Mutating a minibinder against a bacterial HxlR-type helix-turn-helix protein

The starting design is an 84-residue minibinder that lays two helices and their connecting loop against its target, a bacterial HTH hxlR-type domain-containing protein.

Target sequence: MIKFKNNEYQCSMELTLALIGGKWKALILWHLADKTLRYSELRKVLPNVTPKMLTQQLRELEDSGLVKRFIYTQIPPKVEYSLTQAGKSLLPILDTLCKWGMNYANEYEQIEQEKKPTKEDTESV

Starting binder sequence: SLEEKLSPEMLHYAIQIMAMVIAEAEYASEEELREIFEAELEYALEDLEPLVSEEEREIFREYVNQKFEEFLKELRKKRAAEAQ

Predicted starting complex, target first:
Amino acid sequence: MIKFKNNEYQCSMELTLALIGGKWKALILWHLADKTLRYSELRKVLPNVTPKMLTQQLRELEDSGLVKRFIYTQIPPKVEYSLTQAGKSLLPILDTLCKWGMNYANEYEQIEQEKKPTKEDTESV
Amino acid sequence: SLEEKLSPEMLHYAIQIMAMVIAEAEYASEEELREIFEAELEYALEDLEPLVSEEEREIFREYVNQKFEEFLKELRKKRAAEAQ
């Protein structure tokens, strides 16, 4: 049993999925790699995310200590987001997920092509 | 007068909500700004829940809604003048 903040988890994978699971959180973290972005800039790189959903995801990532929001009190104010050190520590993991997905898609395409006969295959009979 | 009923912490949350709205006004439609505002308000109310009473949260909600509507009124004037 693992405790984190006010919750208990059966295993560390459950904790990790609670922190970065779903469609948007991992993508937000990925797009903030080595960048500081405004809210509107995040919306541009996350097509189809609604303002309600993006606000929710960012607040949850902030609450989890993975993203930090900066509010600059200049006129007009500016609000930006970046990764915390904890958020940055996830980048190698996210990179591995990205590489796994790319390799899997390529391998799946090769398997589907090998199932289809070619002219050469029919001639060798 | 609603402002006089807010604690410093409640006022801090109100300032943060309005900073977010104002910062995104150049990049968002009025409908998008309302979605951002309502979501930010709900999370601020959640953060305040262990810190203040339910009555105080309702005063906060009323105050921040008033500030948002005042801002939209001024934004509409600015956009109308620019479109002339």

On the binder's first helix, Gln16, Ala19, Ile22 and Ala23 cover the target's Ile71, Pro77 and Lys78. Binder Met20 rests against target Tyr39 and Val79, while binder Glu24 hydrogen-bonds to target Ser40. The second helix crosses target Pro51, Thr55 and Gln56, and its acidic side chains pair with target Arg43, Arg59 and Arg69.

Every structure and binding change here is computed, not measured. Each mutant alters the incumbent, the best binder so far, and is compared with it.

Problem: With Glu32 to Ala, does the binder become less sticky toward the target?

Solution: No, it is predicted to be about equally sticky, and the incumbent stays. Glu32 forms a salt bridge with target Arg43 and leans on target Pro51, whereas alanine only grazes them. Those contacts appear dispensable in this design.

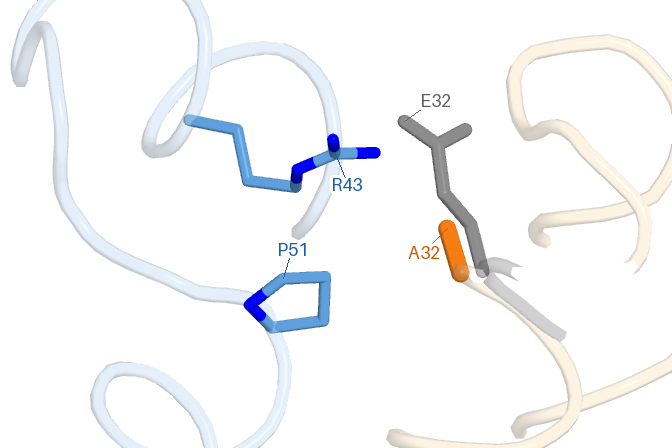
Binder Glu32 (gray, the old side chain) to Ala (orange, the new one), with target Arg43 and Pro51 in blue. The close-ups each come from a single predicted structure, whose polar contacts are dashed; the text counts only contacts that most of the models share.

Problem: Is Glu24 to Tyr, together with Ala44 to Val, likely to hurt the interaction?

Solution: Yes, the prediction is that it hurts badly. Tyr24 keeps contact with target Tyr39 and reaches target Val79 and Tyr81, but gives up the hydrogen bonds to target Ser40. Binder Met20 and Ile36 also lose hold of target Tyr39. Position 44 makes no lasting contact either way, so the ring is the likelier cause, though it is not tested alone.

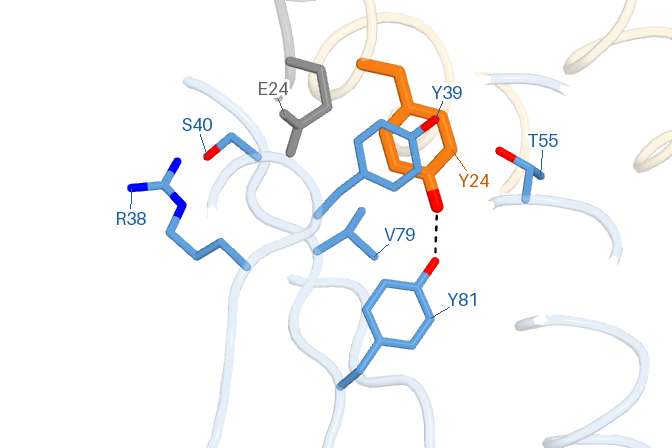
Glu24 to Tyr, with target Tyr39, Ser40, Val79 and Tyr81.

Problem: Which direction does binding move with Ala23 to Phe?

Solution: Predicted binding moves sharply downward. The ring spreads over target Arg38, Pro77, Lys78 and Val79, but this position's backbone hydrogen bond to Arg38 disappears, as does binder Glu40's salt bridge to target Arg59. A bulky residue may wedge apart surfaces that alanine lets come close.

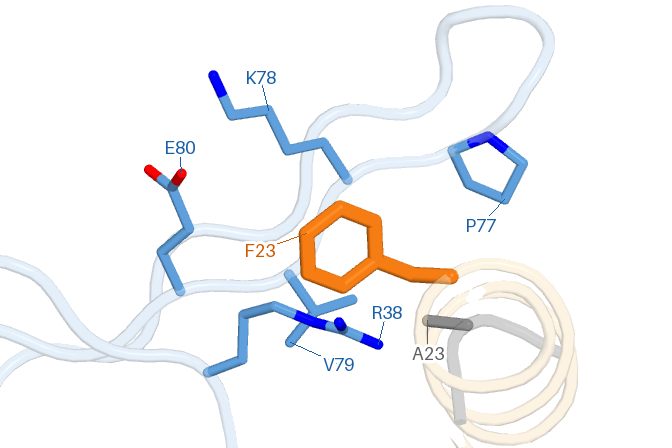
Ala23 to Phe, with target Arg38, Pro77, Lys78 and Val79.

Problem: Suppose we introduce Glu24 to Asp and Glu32 to Arg. What happens to binding?

Solution: Predicted binding decreases greatly. The mutant cannot be placed reliably, so its contacts are unknown. Aspartate may be too short to reach target Ser40, and arginine may repel target Arg43, but the two effects cannot be separated.

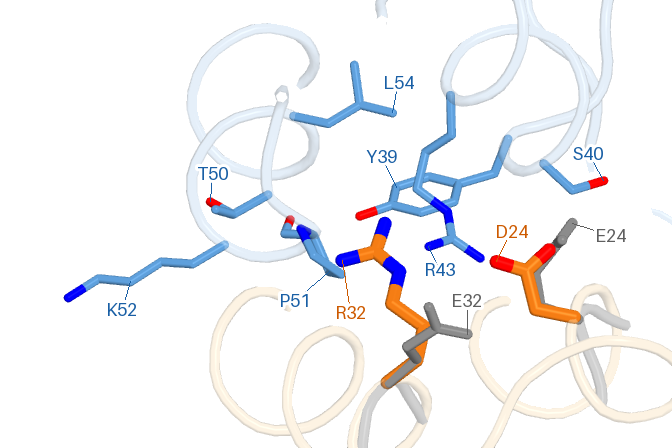
Glu24 to Asp and Glu32 to Arg, laid onto the incumbent's pose, with target Tyr39, Ser40, Arg43 and Pro51.

Problem: Does Ala28 to Pro make the binder less sticky?

Solution: Yes, much less sticky in the model. This loop alanine only brushes target Arg43, and proline makes no lasting contact. On the flanking helices, binder Ala23 leaves target Lys78 and binder Glu35 leaves target Pro51, suggesting that proline's restricted backbone distorts the loop.

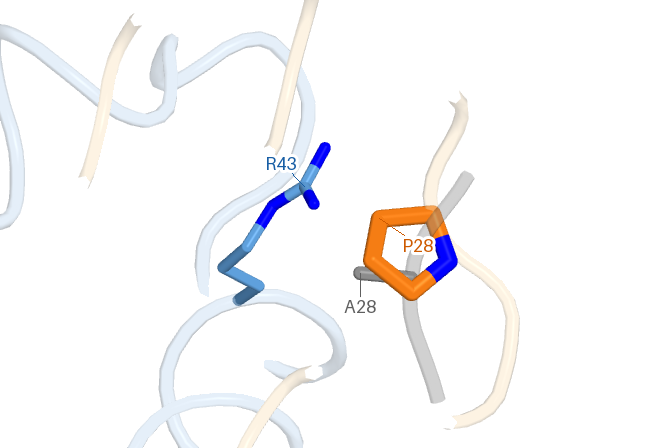
Ala28 to Pro, with target Arg43.

Problem: Are Ala23 to Ile and Ala39 to Gln likely to hurt the interaction?

Solution: Yes, they are expected to hurt it severely. The alanines sit against target Lys78 and Thr55 respectively, and the mutant has no trustworthy pose to compare. Crowding at binder position 23 would fit the phenylalanine result, although glutamine may contribute.

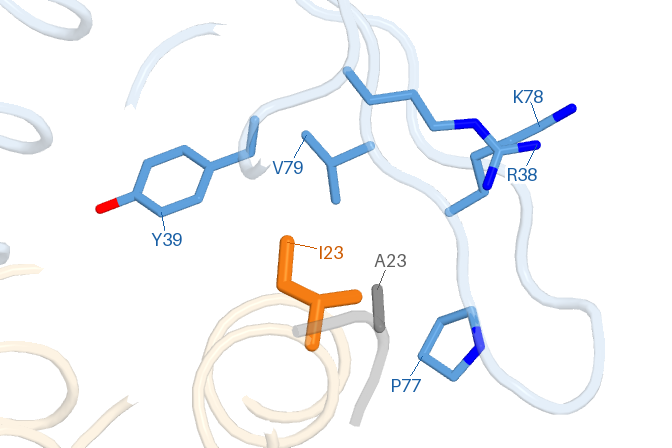
Ala23 to Ile, with target Arg38, Pro77, Lys78 and Val79.

Problem: Which way does binding move with Met20 to Trp and Asp47 to Glu?

Solution: Steeply downward, as computed. Tryptophan keeps methionine's contacts with target Tyr39 and Val79 and adds target Arg69 and Tyr81. Meanwhile, binder position 47 loses its salt bridge to target Arg59 and approaches the like charge of target Asp63. Bulk, repulsion or both could be responsible.

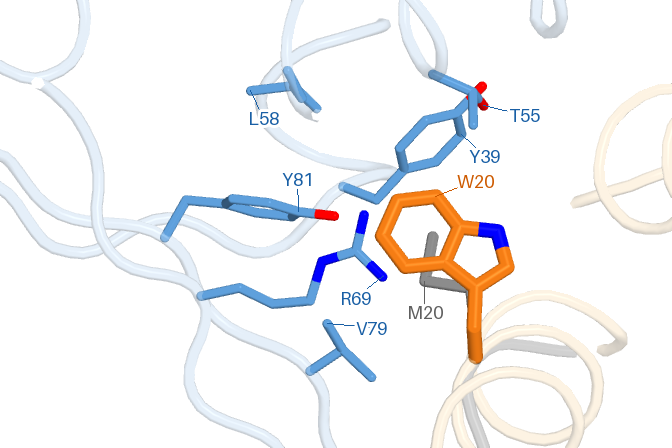
Met20 to Trp, with target Tyr39, Arg69, Val79 and Tyr81.

Problem: What happens to binding on introducing Met20 to Tyr and Tyr43 to Glu?

Solution: Modelled binding decreases greatly. Binder Tyr20 hydrogen-bonds to target Tyr81 but lacks methionine's contact with target Tyr39. Binder Glu43 still touches target Arg59 but no longer covers target Gln56. Each site surrenders a contact, so neither takes the blame alone.

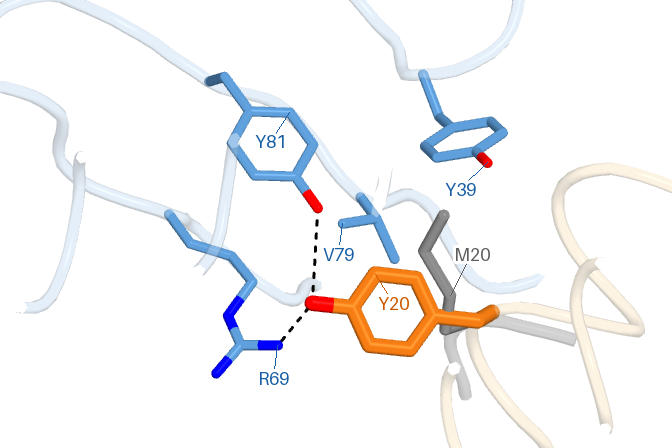
Met20 to Tyr, with target Tyr39, Arg69, Val79 and Tyr81.

Problem: With Met20 to Tyr and Glu40 to Thr, does the binder become less sticky?

Solution: Yes, it is predicted to be less sticky. Here Tyr20 retains target Tyr39 and Val79 and hydrogen-bonds to target Arg69 and Tyr81. The short threonine, however, loses the salt bridges to target Arg59 and Arg69 and scarcely reaches target Thr55. The new bonds apparently fail to repay the cost of the pair.

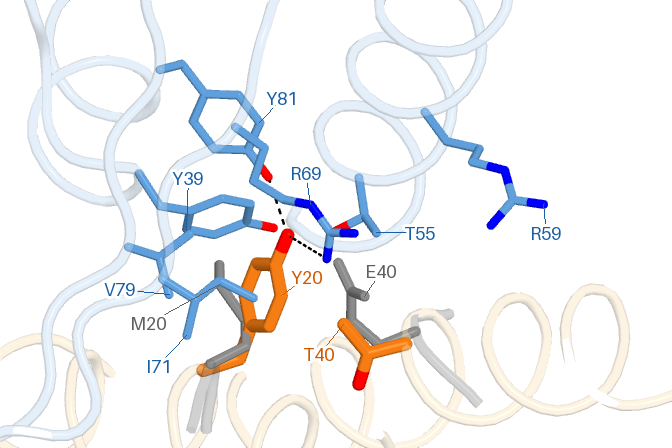
Met20 to Tyr and Glu40 to Thr, with target Tyr39, Thr55, Arg59, Arg69 and Tyr81.

Problem: Is Glu40 to Gln likely to hurt the interaction?

Solution: No, the predicted interaction stays about the same, and the starting design remains the incumbent. Glutamine still lies against target Thr55 and exchanges the salt bridges for a hydrogen bond to target Arg69. Length and polarity seem to matter more here than charge.

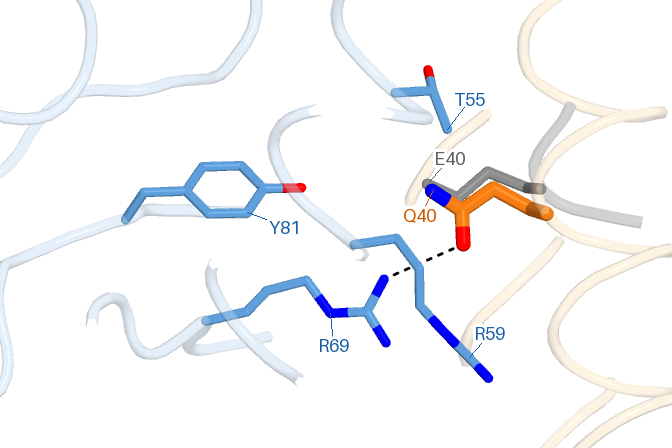
Glu40 to Gln, with target Thr55, Arg59 and Arg69.

Problem: Which direction does binding move with Ala23 to Ser and Ala39 to Leu?

Solution: Upward, by prediction, and both mutations enter the incumbent. Leucine keeps alanine's contact with target Thr55 and extends to target Lys52, whose long side chain offers nonpolar surface. Serine only skims target Arg38 and Lys78, which alanine engaged directly. Binder Glu46 also takes over from binder Glu40 in pairing with target Arg59. Leucine's added packing is a plausible cause, but neither mutation is tested alone.

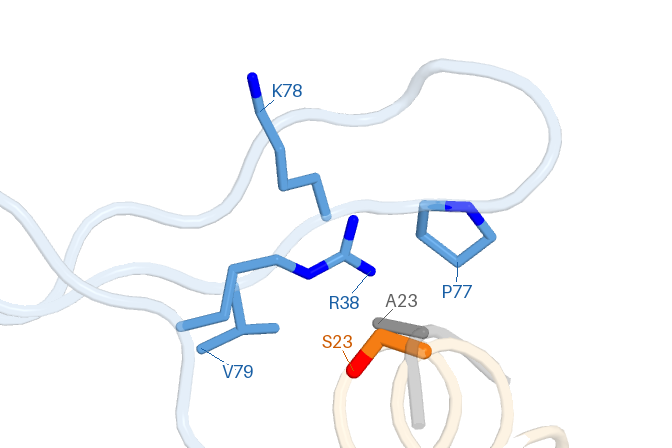
Ala23 to Ser, with target Arg38, Pro77, Lys78 and Val79.

Problem: Suppose we introduce Met20 to Lys. What happens to binding?

Solution: Computed binding decreases sharply. Lysine preserves the contacts with target Tyr39 and Val79 and hydrogen-bonds to target Tyr81, but brings a positive charge close to target Arg69. Repulsion, along with the cost of withdrawing a charge from water, probably outweighs that bond.

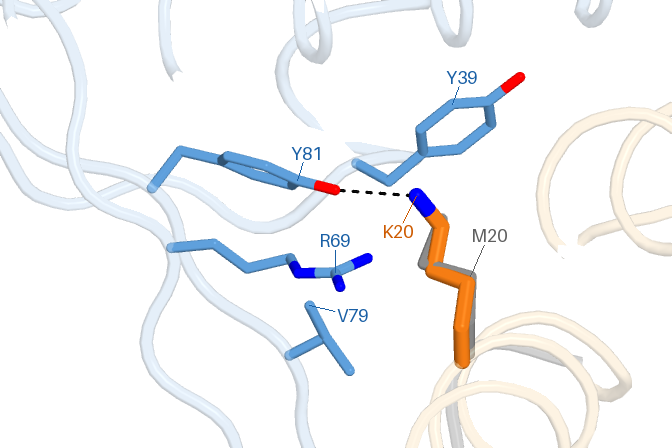
Met20 to Lys, with target Tyr39, Arg69, Val79 and Tyr81.

Problem: Does Glu40 to Asp leave the binder less sticky?

Solution: Yes, less sticky in the model. Aspartate keeps the salt bridge to target Arg69 but loses target Thr55, and new hydrogen bonds from binder Ser23 do not make up the difference. Since glutamine is tolerated at position 40, reach again looks more important than charge.

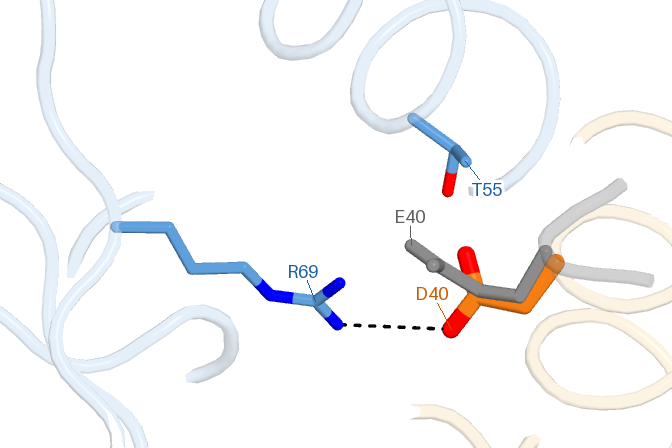
Glu40 to Asp, with target Thr55 and Arg69.

Problem: Is Tyr43 to Asp likely to hurt the interaction?

Solution: Yes, it is predicted to hurt a great deal. Tyrosine lies across target Gln56 and Arg59, while aspartate leaves Gln56 and forms a salt bridge with Arg59. Binder Glu40 regains its bridge to that arginine, but binder Glu46 and Asp47 lose theirs. Another acid seems merely to compete for the same partner, at the price of the ring's broad surface.

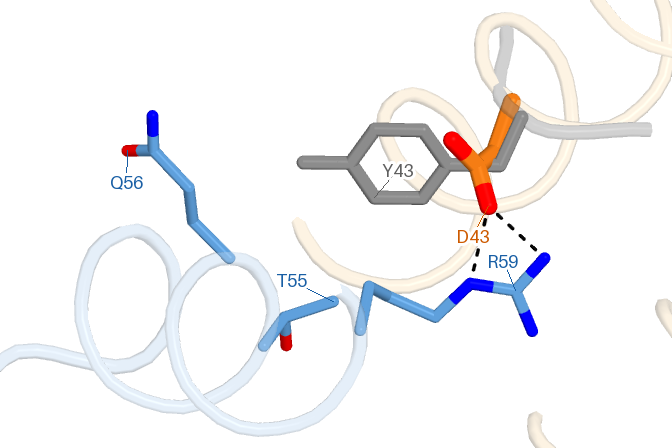
Tyr43 to Asp, with target Thr55, Gln56 and Arg59.

Problem: Which way does binding move with Ala28 to Gln?

Solution: Predicted binding moves upward, and this mutant becomes the incumbent. Where alanine hardly reaches target Arg43, glutamine hydrogen-bonds to it and also settles against target Tyr39. A long polar side chain appears to span the gap from the loop without disturbing other contacts.

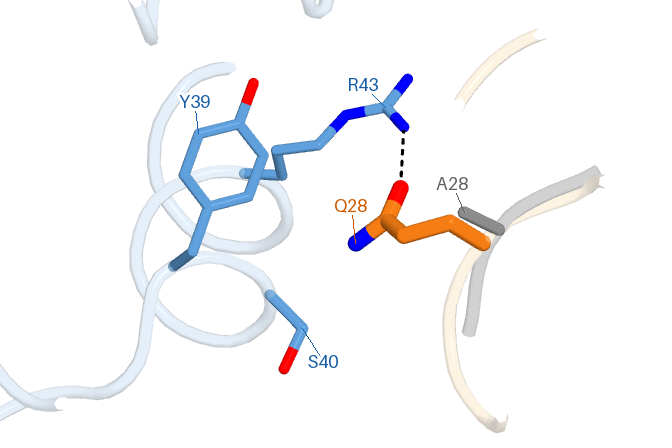
Ala28 to Gln, with target Tyr39, Ser40 and Arg43.

Problem: What happens to binding on introducing Glu32 to Gln and Tyr43 to Ile?

Solution: Binding is expected to decrease. Binder position 32 lets go of target Arg43 and Pro51, and isoleucine touches target Arg59 but misses target Gln56. Binder Gln28 also loses its hydrogen bond, and binder Glu46 its salt bridge. The earlier tolerance of alanine at position 32 points toward the missing ring, without proving it.

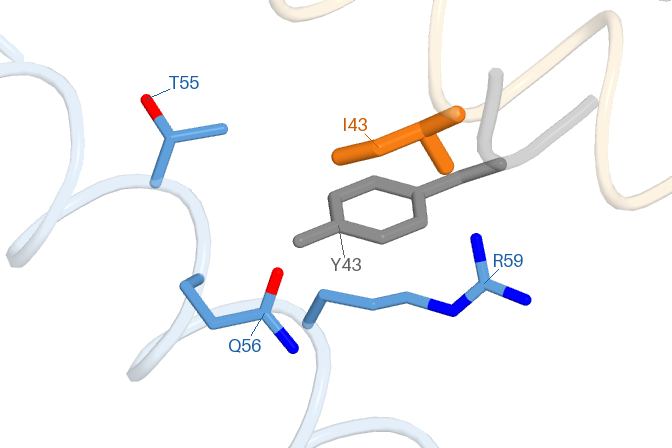
Tyr43 to Ile, with target Thr55, Gln56 and Arg59.

Problem: With Tyr27 to Glu, does the binder become less sticky?

Solution: No, it is modelled as about equally sticky, so the incumbent stays. This loop position keeps its contact with target Ser40 and trades packing against target Arg38 for a salt bridge to target Lys44. The gain and loss appear to cancel.

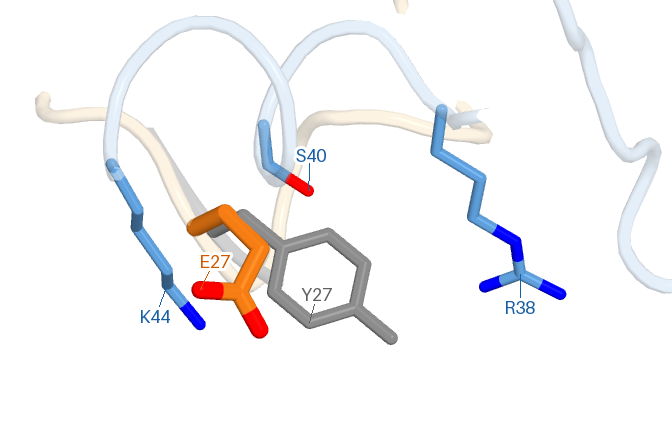
Tyr27 to Glu, with target Arg38, Ser40 and Lys44.

Problem: Is Ile22 to Glu likely to hurt the interaction?

Solution: No, the computed interaction stays much the same, and the mutation is not kept. Both side chains rest on target Pro77. Glutamate's methylene groups can presumably supply that contact while its charge faces water.

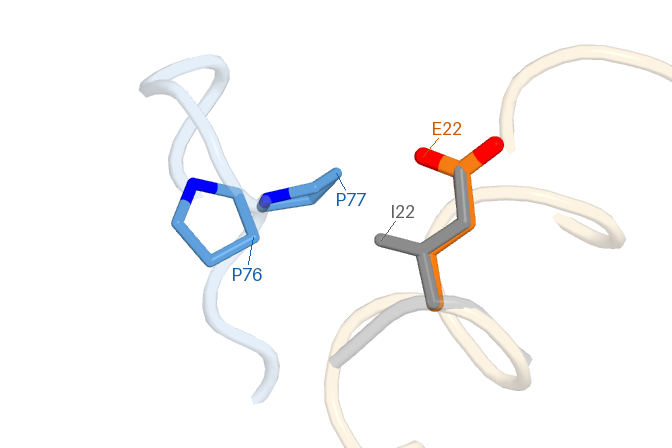
Ile22 to Glu, with target Pro76 and Pro77.

Problem: Which direction does binding move with Tyr43 to Glu?

Solution: Far downward, by prediction. Like aspartate, glutamate forms a salt bridge with target Arg59 but loses target Gln56, and binder Glu46 loses its own bridge to Arg59. The longer acid does not stand in for tyrosine either, which suggests that this site favors a flat ring over extra charge.

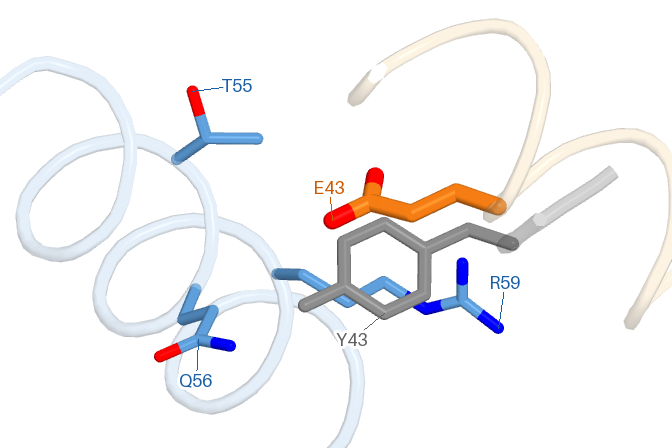
Tyr43 to Glu, with target Thr55, Gln56 and Arg59.

The best design overall carries Ala23 to Ser, Ala28 to Gln and Ala39 to Leu. It is predicted to bind far better than the starting design, and its interface is modelled with confidence. In this complex, binder Ser23 makes a backbone hydrogen bond to target Arg38 and fits against target Lys78 and Val79.

Final binder sequence: SLEEKLSPEMLHYAIQIMAMVISEAEYQSEEELREIFELELEYALEDLEPLVSEEEREIFREYVNQKFEEFLKELRKKRAAEAQ

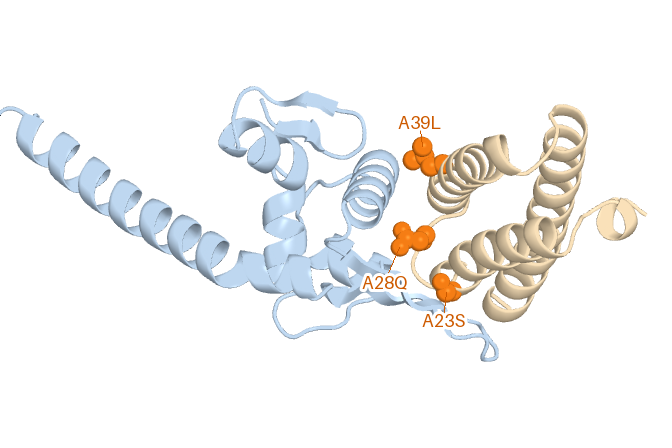
The whole final complex, with the target pale blue, the binder pale orange and the side chains that differ from the start as orange spheres.

On the binder's first helix, the predictions favor a flexible, uncharged methionine at position 20 against target Tyr39 and Val79, a small residue at 23, and glutamate at 24 to hydrogen-bond with target Ser40. In the loop, they favor glutamine at 28, reaching target Tyr39 and Arg43. On the second helix, they favor leucine at 39 against target Lys52 and Thr55, glutamate or glutamine at 40 to reach target Arg69, and tyrosine at 43 across target Gln56 and Arg59, with nearby acids pairing with that arginine. The evidence for binder positions 24 and 39 comes only from paired mutations.

Binder positions 22, 27 and 32 each tolerate a quite different side chain. The predictions disfavor bulk at 23, positive charge at 20, proline at 28, a shortened side chain at 40 and an acid in place of the ring at 43. Large rings at 20 and 24 also fare poorly, though always alongside another mutation. Against this target, the predictions favor extending into nearby unused surface while preserving the central packing.